The binder, an antibody Fv, covered a mostly helical surface of an HPt domain-containing protein from a Rhodospirillaceae bacterium, where charged side chains lay among small hydrophobic patches.

Target sequence: MASEPGPAIDLDHLGIYTQGNRDLELELLTMFLPNAQGYVDAMAEQAEVVHDSEAWWMSAHSLKGVSLGVGAGQLAELAEAAELLRDGAAHRRQEQIAALRSALERVRRFVAELG

Starting heavy and light chains: VH: QVQLVQSGAEVKKPGSSVKVSCKASGGSSNYNRISWVRQAPGQGLEWMGWILLNVGAANYAQKFQGRVIITADESSNTAYMELNSLKSEDTAVYYCAKLRSYWFDSDSDSDSGWFLIWGQGTMVTVSS VL: DIVLTQTPLSLPVSLGDQASISCRSSQSIDDGFGFNFLHWYLQKPGQSPKLLIYKASNRASGVPDRFSGSGSGTDFTLKISRVEAEDLGVYFCSQLSLSGPLTFGAGTKLELK

Predicted complex (target, then binder):
Amino acid sequence: MASEPGPAIDLDHLGIYTQGNRDLELELLTMFLPNAQGYVDAMAEQAEVVHDSEAWWMSAHSLKGVSLGVGAGQLAELAEAAELLRDGAAHRRQEQIAALRSALERVRRFVAELG
Amino acid sequence: QVQLVQSGAEVKKPGSSVKVSCKASGGSSNYNRISWVRQAPGQGLEWMGWILLNVGAANYAQKFQGRVIITADESSNTAYMELNSLKSEDTAVYYCAKLRSYWFDSDSDSDSGWFLIWGQGTMVTVSS
Amino acid sequence: DIVLTQTPLSLPVSLGDQASISCRSSQSIDDGFGFNFLHWYLQKPGQSPKLLIYKASNRASGVPDRFSGSGSGTDFTLKISRVEAEDLGVYFCSQLSLSGPLTFGAGTKLELK
Repeated sequence: MASEPGPAIDLDHLGIYTQGNRDLELELLTMFLPNAQGYVDAMAEQAEVVHDSEAWWMSAHSLKGVSLGVGAGQLAELAEAAELLRDGAAHRRQEQIAALRSALERVRRFVAELG
Repeated sequence: QVQLVQSGAEVKKPGSSVKVSCKASGGSSNYNRISWVRQAPGQGLEWMGWILLNVGAANYAQKFQGRVIITADESSNTAYMELNSLKSEDTAVYYCAKLRSYWFDSDSDSDSGWFLIWGQGTMVTVSS
Repeated sequence: DIVLTQTPLSLPVSLGDQASISCRSSQSIDDGFGFNFLHWYLQKPGQSPKLLIYKASNRASGVPDRFSGSGSGTDFTLKISRVEAEDLGVYFCSQLSLSGPLTFGAGTKLELK
């Protein structure tokens, strides 16, 4: 079988803080989602208009941090790649936004199924 | 299932350069961080730098800054390490090592986590 | 930069002995926001390193249960309850994070007396 992506959230990581409490996991993840969406949206605006590499980097860096905090490994990896694209080609930044949106949707689905 | 295959052993003269290749297969092409690590005979492991293949961005250890060039060919999923101005003390086995992606490289049998998957190594001998 | 100090550097054993290897980090290692992990690799003669223990205490797939890892913060230990011939080689601890350089201990050579 072709490899499939791992789970959207590393529950073993998140469990360090929640001790497996599902209600607390859901609370943390539902707080995470609007913040993550905001960073992706901010990067999408930067990707279309302007080489303001500092604004792009700040949004990518913040997304990486919050993603690591909740165990959202795919988002964290994609956010690091986004950081490195701050002075890269515009089409690469556009492609990265699409990947980030897809990964964020996987987290949303994971959270919905967890609850 | 991720595999790294490196180019073959090389014998070089002092003052020359060497370029070692590392082809990654069996994983996702969306996130490929390849580190280069060398090991002189009887010595420990020494990190030289890394590259994120699909971005082409490289980071170098301070010791090797200015002597090493790490590059990528995204279409063939291959990283390259070129070490210039070779000296006898550069005689070592040169490894590439891929950071196993939590998300992109998970097999059905793999544990979650970031760790290194190593290539087979490339012996580079620098002698007169 | 994190420095990993392994002790001992050489560990002579007889087959069947218990073995213990220490790795001490100059800075605390945790998997918080940086996803900093302490791993153990085994390098057998003529081979590349292979993962033995990840995240301080988890055995990699196919690793026998005579291997165990423990520790947190700055002090980490790898134990082998009963050394077998296939266990001989050099053991490295390493620190890994998504954002930083790789860090390795100097290695501990497990060898027969």

Numbering ran sequentially along each chain. All structures and outcomes here were model predictions, with no experimental test behind them.

At the start, the heavy chain lay along the target helix bearing Gln74, Glu77, Glu80, Ala81 and Leu84. The light chain reached the same helix and also the target's His13, Lys64 and Leu68. Each trial was compared with the parent, the best design at that point.

The first trial was heavy-chain Arg33→Asn in CDR-H1, where the arginine formed a salt bridge with target Glu80. The replacement was predicted to be very unfavorable for binding. The variant had no reliable docked arrangement. Asparagine is short and neutral, so losing the charge pair was the likely cause.

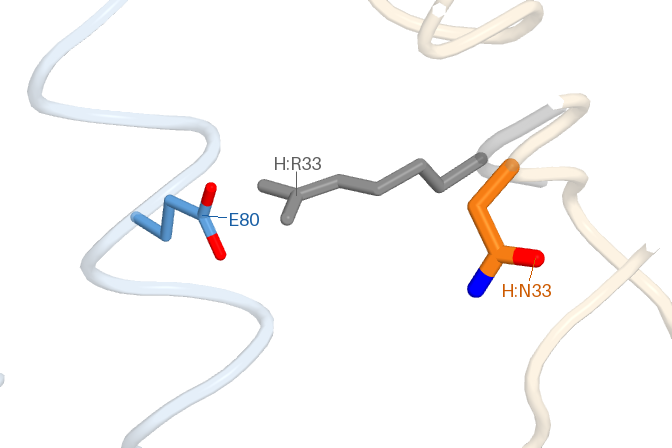
Heavy-chain Arg33→Asn near target Glu80, with the variant laid onto the parent's pose and the old side chain gray, the new one orange and target residues blue. In every panel, a dashed line is a polar contact in that particular model; the text follows the consensus of the predictions, so the two can differ.

Heavy-chain Arg33→His exchanged the same partner of Glu80 for an imidazole ring. Following this replacement, the complex showed severely impaired binding in the model. Its geometry was again uncertain. Histidine is mostly uncharged at neutral pH and has less reach than arginine, which probably made it a poor partner for the carboxylate.

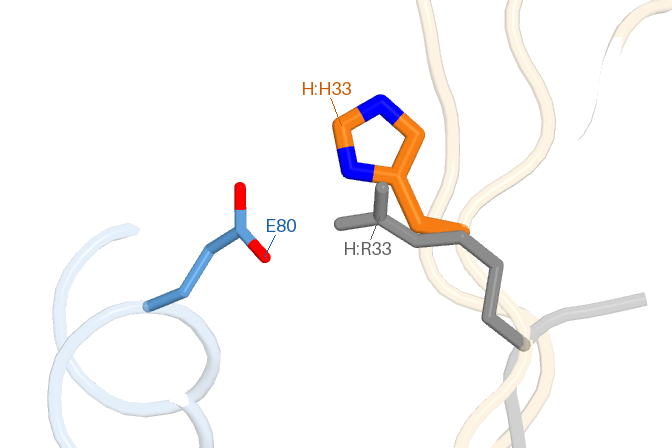
Heavy-chain Arg33→His beside target Glu80.

Heavy-chain Arg33→Phe put an aromatic side chain in place of the salt bridge to Glu80. Owing to this change, the modelled complex weakened greatly. No trustworthy pose emerged. A phenyl ring offers neither charge nor a hydrogen-bond donor, and hydrophobic bulk apparently could not compensate.

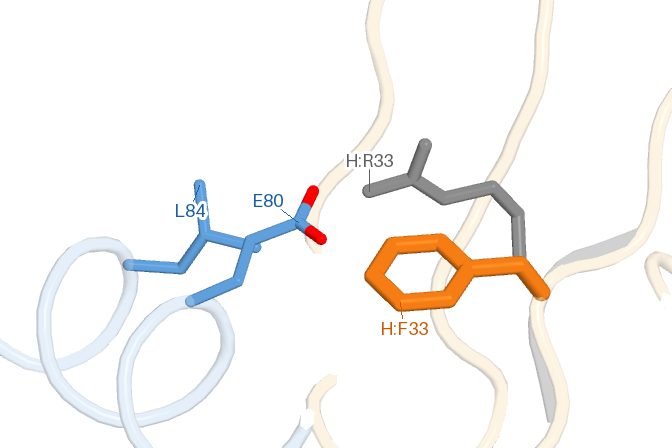
Heavy-chain Arg33→Phe, laid onto the parent's pose, with target Glu80 and Leu84.

Light-chain Leu98→Gly removed a CDR-L3 side chain that rested against target Ala76 and Glu80. With glycine there, the target was expected to find the binder a looser partner. The variant could not be placed with confidence. Lost packing and a more flexible loop were both plausible explanations.

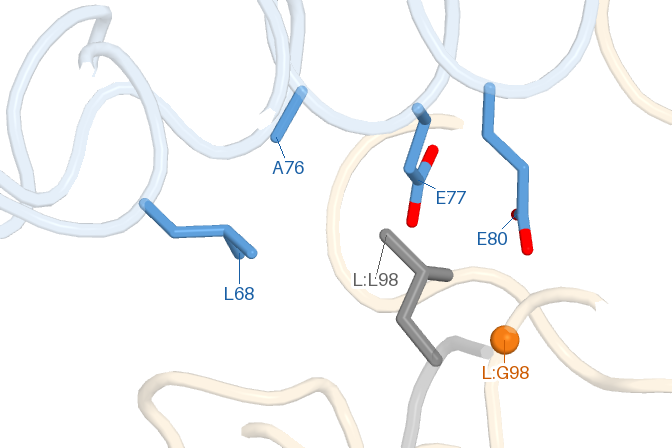
Light-chain Leu98→Gly with target Leu68, Ala76, Glu77 and Glu80.

Heavy-chain Arg33→Lys gave the residue paired with Glu80 a different basic group. Predicted binding improved greatly over the parent, and this variant became the new parent. Lysine kept the salt bridge. Light-chain Ser99 gained a hydrogen bond to Glu80 and light-chain Leu98 reached target Lys64, while heavy-chain Phe104 lost contact with target Gln74. The position seemed to need a positive charge on a long side chain, and the slimmer lysine may have left CDR-L3 more room around Glu80.

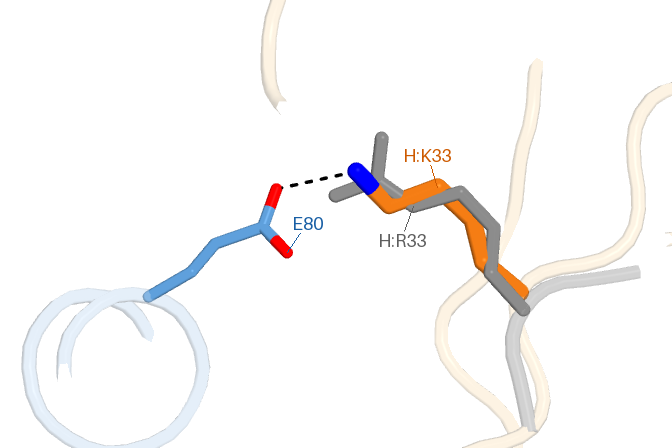
Heavy-chain Arg33→Lys beside target Glu80.

Light-chain Ser99→Phe replaced a CDR-L3 serine that hydrogen-bonded to target Lys64 and Glu80. It was computed to be unfavorable for binding. The ring lay against the target's Lys64, Leu68, Ala76, Glu77 and Glu80, and the contacts of heavy-chain Tyr102 and Trp103 rearranged. The broader packing apparently did not repay the loss of hydrogen bonding to charged groups.

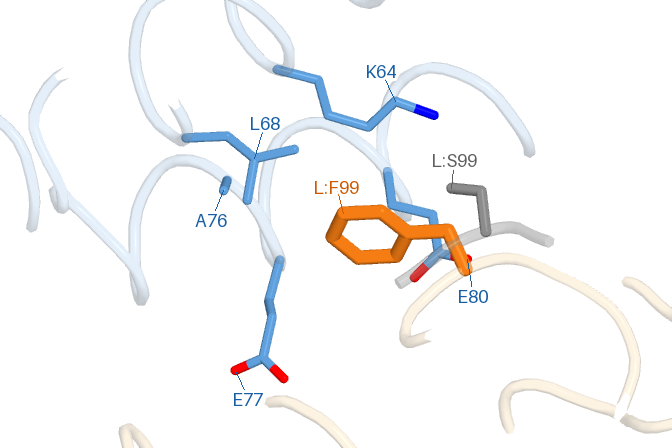
Light-chain Ser99→Phe among target Lys64, Leu68, Ala76, Glu77 and Glu80.

Heavy-chain Trp103→Tyr altered a CDR-H3 residue that touched the target's Pro5, Gly6, Gln74 and Arg106. Afterwards the complex showed essentially unchanged predicted binding, and the parent was retained. Tyrosine still leaned on Gln74 and Arg106 and made a backbone-to-backbone hydrogen bond with Gly6. Either aromatic side chain seemed adequate here.

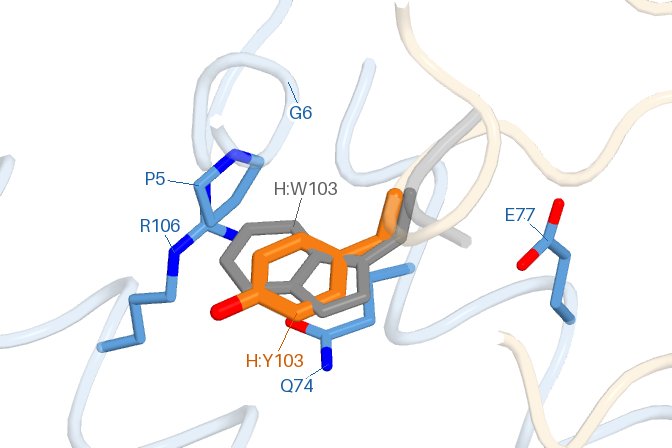
Heavy-chain Trp103→Tyr with target Pro5, Gly6, Gln74, Glu77 and Arg106.

Heavy-chain Arg100→Asn changed a CDR-H3 residue that only grazed target Glu77. With this replacement the modelled complex strengthened, and the variant became the parent, now carrying heavy-chain Lys33 and Asn100. The asparagine made no persistent contact with the target, but nearby heavy-chain Tyr102 gained packing and a backbone hydrogen bond with target Gln74. The benefit was probably indirect, perhaps through the way the loop settled.

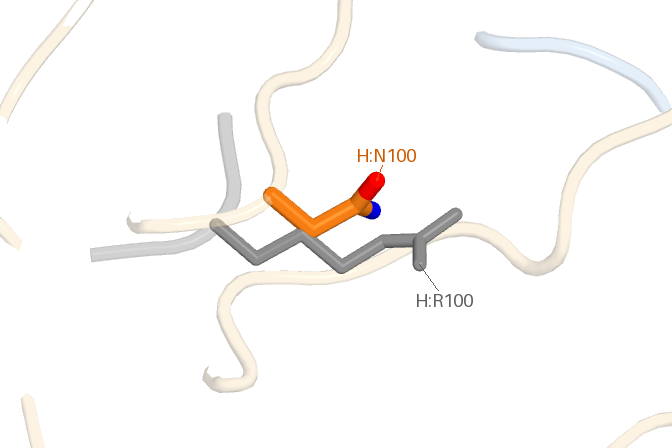
Heavy-chain Arg100→Asn, with no target residue close enough to be drawn.

Light-chain Ser99→Phe was tried on this new parent, whose serine still hydrogen-bonded to Lys64 and Glu80. The target was predicted to find the variant a much looser partner. This time the ring touched only Lys64, and heavy-chain Tyr102 lost its contacts with target Gly73 and Gln74. Phenylalanine gave up the serine's hydrogen bonds in both backgrounds, and its sparser packing here may have explained the larger penalty.

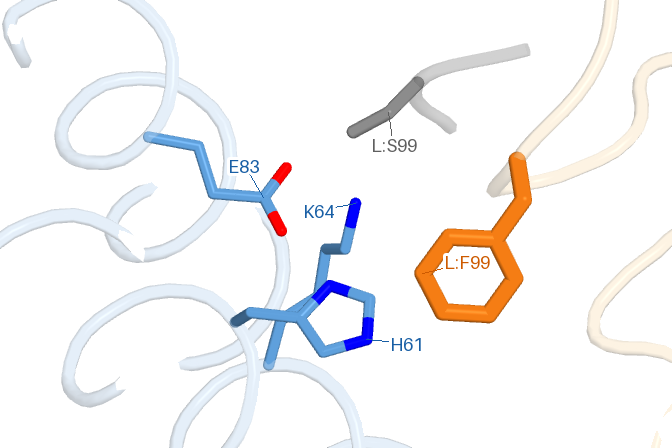
Light-chain Ser99→Phe, with the parent laid onto the new pose, beside target His61, Lys64 and Glu83.

Heavy-chain Trp114→Arg replaced a CDR-H3 tryptophan that packed against target Leu68 and Glu77 and hydrogen-bonded to the latter. Computed binding deteriorated relative to the parent. Arginine formed a salt bridge with Glu77 but did not reproduce the packing. Light-chain Lys55 also lost its salt bridge to target Asp10, and light-chain Ser99 its hydrogen bond to Glu80. The indole, a flat surface combined with a donor, seemed to suit this spot better than a charge did.

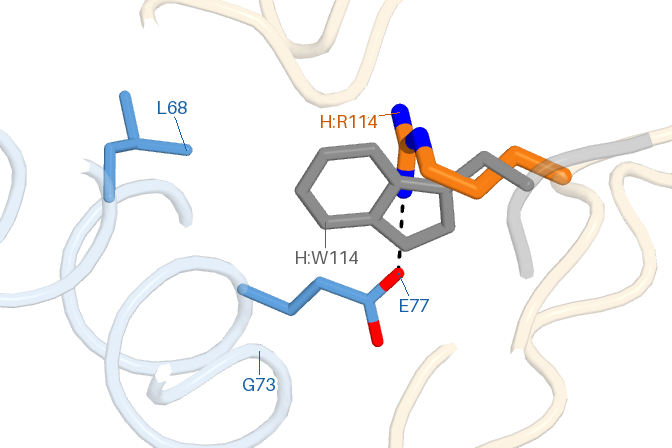
Heavy-chain Trp114→Arg with target Leu68, Gly73 and Glu77.

Light-chain Gly32→Ile added a branched side chain in CDR-L1, where the glycine backbone hydrogen-bonded to target Tyr17. The replacement was modelled as unfavorable for binding. That bond survived, so the contacts did not explain the result. The loop may have favored a backbone shape that glycine adopts more easily.

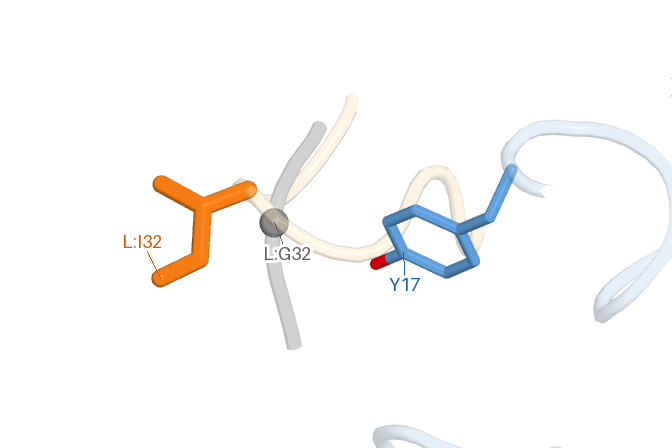
Light-chain Gly32→Ile beside target Tyr17.

Light-chain Ser99→Gln put a longer polar residue in place of the serine bonded to Lys64 and Glu80. Following the change, the complex showed impaired predicted binding. Glutamine merely lay against Lys64, the binder shifted on the target, and heavy-chain Tyr102 let go of Gln74. Together with the phenylalanine trials, this suggested that the site needed a small side chain as well as a polar one.

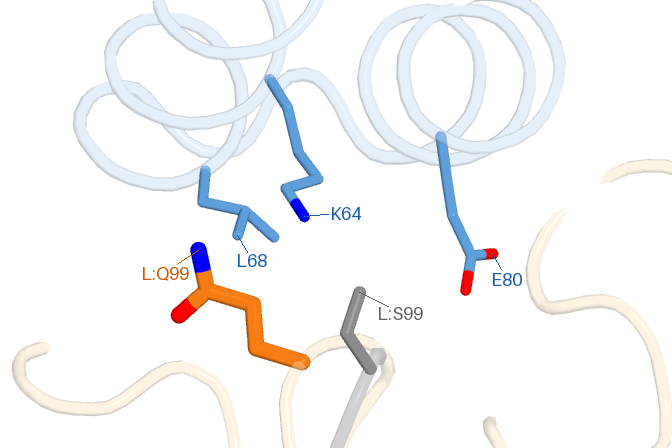
Light-chain Ser99→Gln with target Lys64, Leu68 and Glu80.

Light-chain Phe35→Tyr added a hydroxyl to a CDR-L1 ring nestled against the target's His13, Leu68 and Gly71. Owing to it, the complex weakened in the model. Tyrosine hydrogen-bonded to target Asp10 and stayed against His13 and Leu68, but the Gly71 contact disappeared, as did those between heavy-chain Tyr102 and Gln74. Accommodating the hydroxyl probably cost more than the new bond returned.

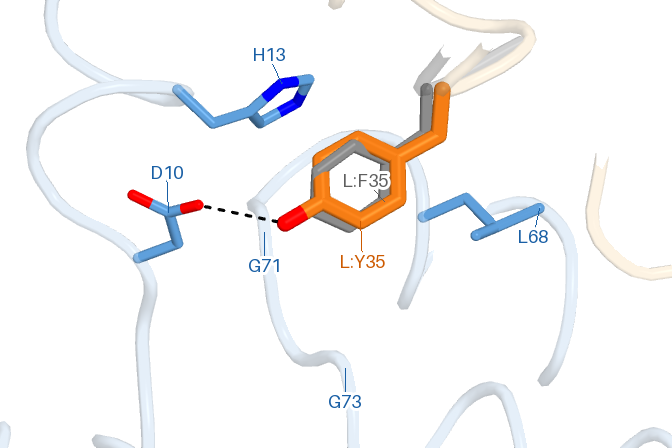
Light-chain Phe35→Tyr among target Asp10, His13, Leu68, Gly71 and Gly73.

Heavy-chain Ser110→Thr added a methyl group to a CDR-H3 residue with no lasting target contact. The target was expected to find this an about equally good partner, and the parent was kept. Threonine also stayed clear of the target, which probably explained the tolerance. Small contact gains by heavy-chain Tyr102 and light-chain Leu98 brought no evident benefit.

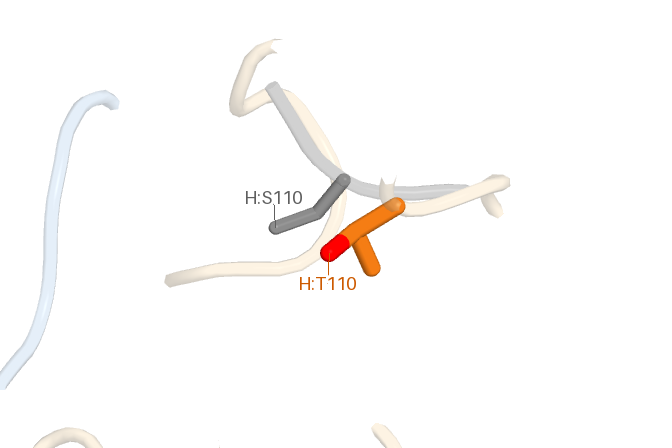
Heavy-chain Ser110→Thr, with no target residue near enough to be shown.

Light-chain Gly32→Met placed a long, flexible side chain on the residue whose backbone bonded to Tyr17. Predicted binding fell far below that of the parent. The Tyr17 bond vanished and the binder moved, with light-chain Phe35 losing target Leu68 and light-chain Leu98 losing target Glu77. Since unbranched methionine and branched isoleucine both fared worse than glycine, the loop probably had little tolerance for a bulky side chain here.

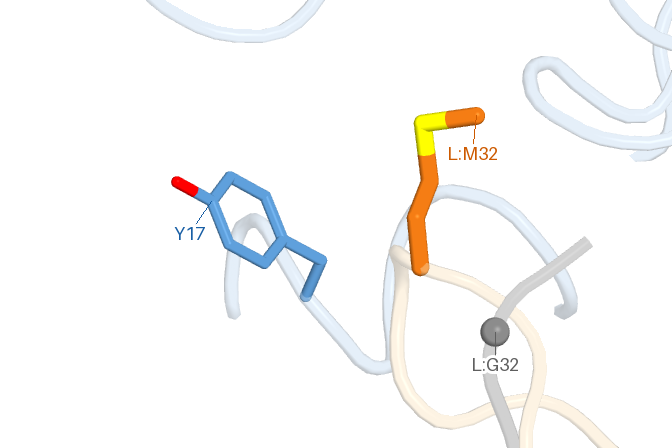
Light-chain Gly32→Met beside target Tyr17.

The best design overall carried heavy-chain Arg33→Lys + Arg100→Asn. Its predicted binding was far better than that of the starting design, although confidence in the modelled interface was only moderate.

Final heavy and light chains: VH: QVQLVQSGAEVKKPGSSVKVSCKASGGSSNYNKISWVRQAPGQGLEWMGWILLNVGAANYAQKFQGRVIITADESSNTAYMELNSLKSEDTAVYYCAKLNSYWFDSDSDSDSGWFLIWGQGTMVTVSS VL: DIVLTQTPLSLPVSLGDQASISCRSSQSIDDGFGFNFLHWYLQKPGQSPKLLIYKASNRASGVPDRFSGSGSGTDFTLKISRVEAEDLGVYFCSQLSLSGPLTFGAGTKLELK

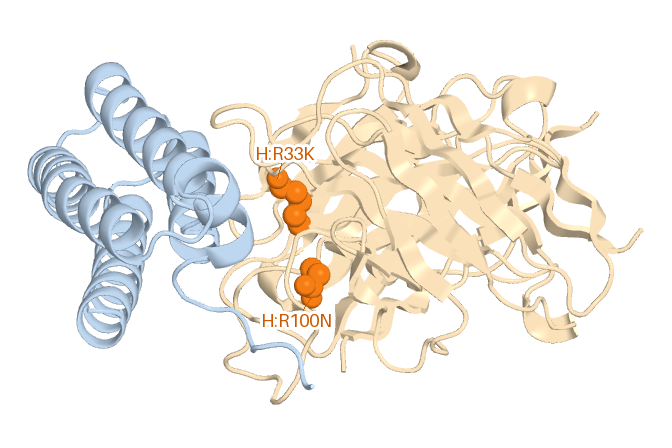
The whole final complex, with the target pale blue, the binder pale orange and the side chains that differ from the start as orange spheres.

The predictions favored a binder organized around the target's Glu80 and Glu77. Glu80 called for a positive charge at heavy-chain position 33, with lysine preferred to arginine, and for a small hydroxyl-bearing residue at light-chain position 99 that also reached Lys64. Glu77 and Leu68 were better served by heavy-chain Trp114 than by arginine. Light-chain Leu98 and Phe35 supplied nonpolar packing, and light-chain Gly32 met Tyr17 through its backbone. In CDR-H3, asparagine was preferred to arginine at position 100, apparently helping Tyr102 settle against target Gln74, while position 103 accepted tryptophan or tyrosine. Heavy-chain Trp50, Leu52, Val55 and Ala57 covered the target's hydrophobic patch around Leu84, but were never varied.

The predictions argued against neutral residues at heavy-chain position 33, bulk at light-chain positions 32 and 99, and removal of the light-chain Leu98 side chain. They also disfavored gaining a salt bridge or hydrogen bond at the expense of existing aromatic packing.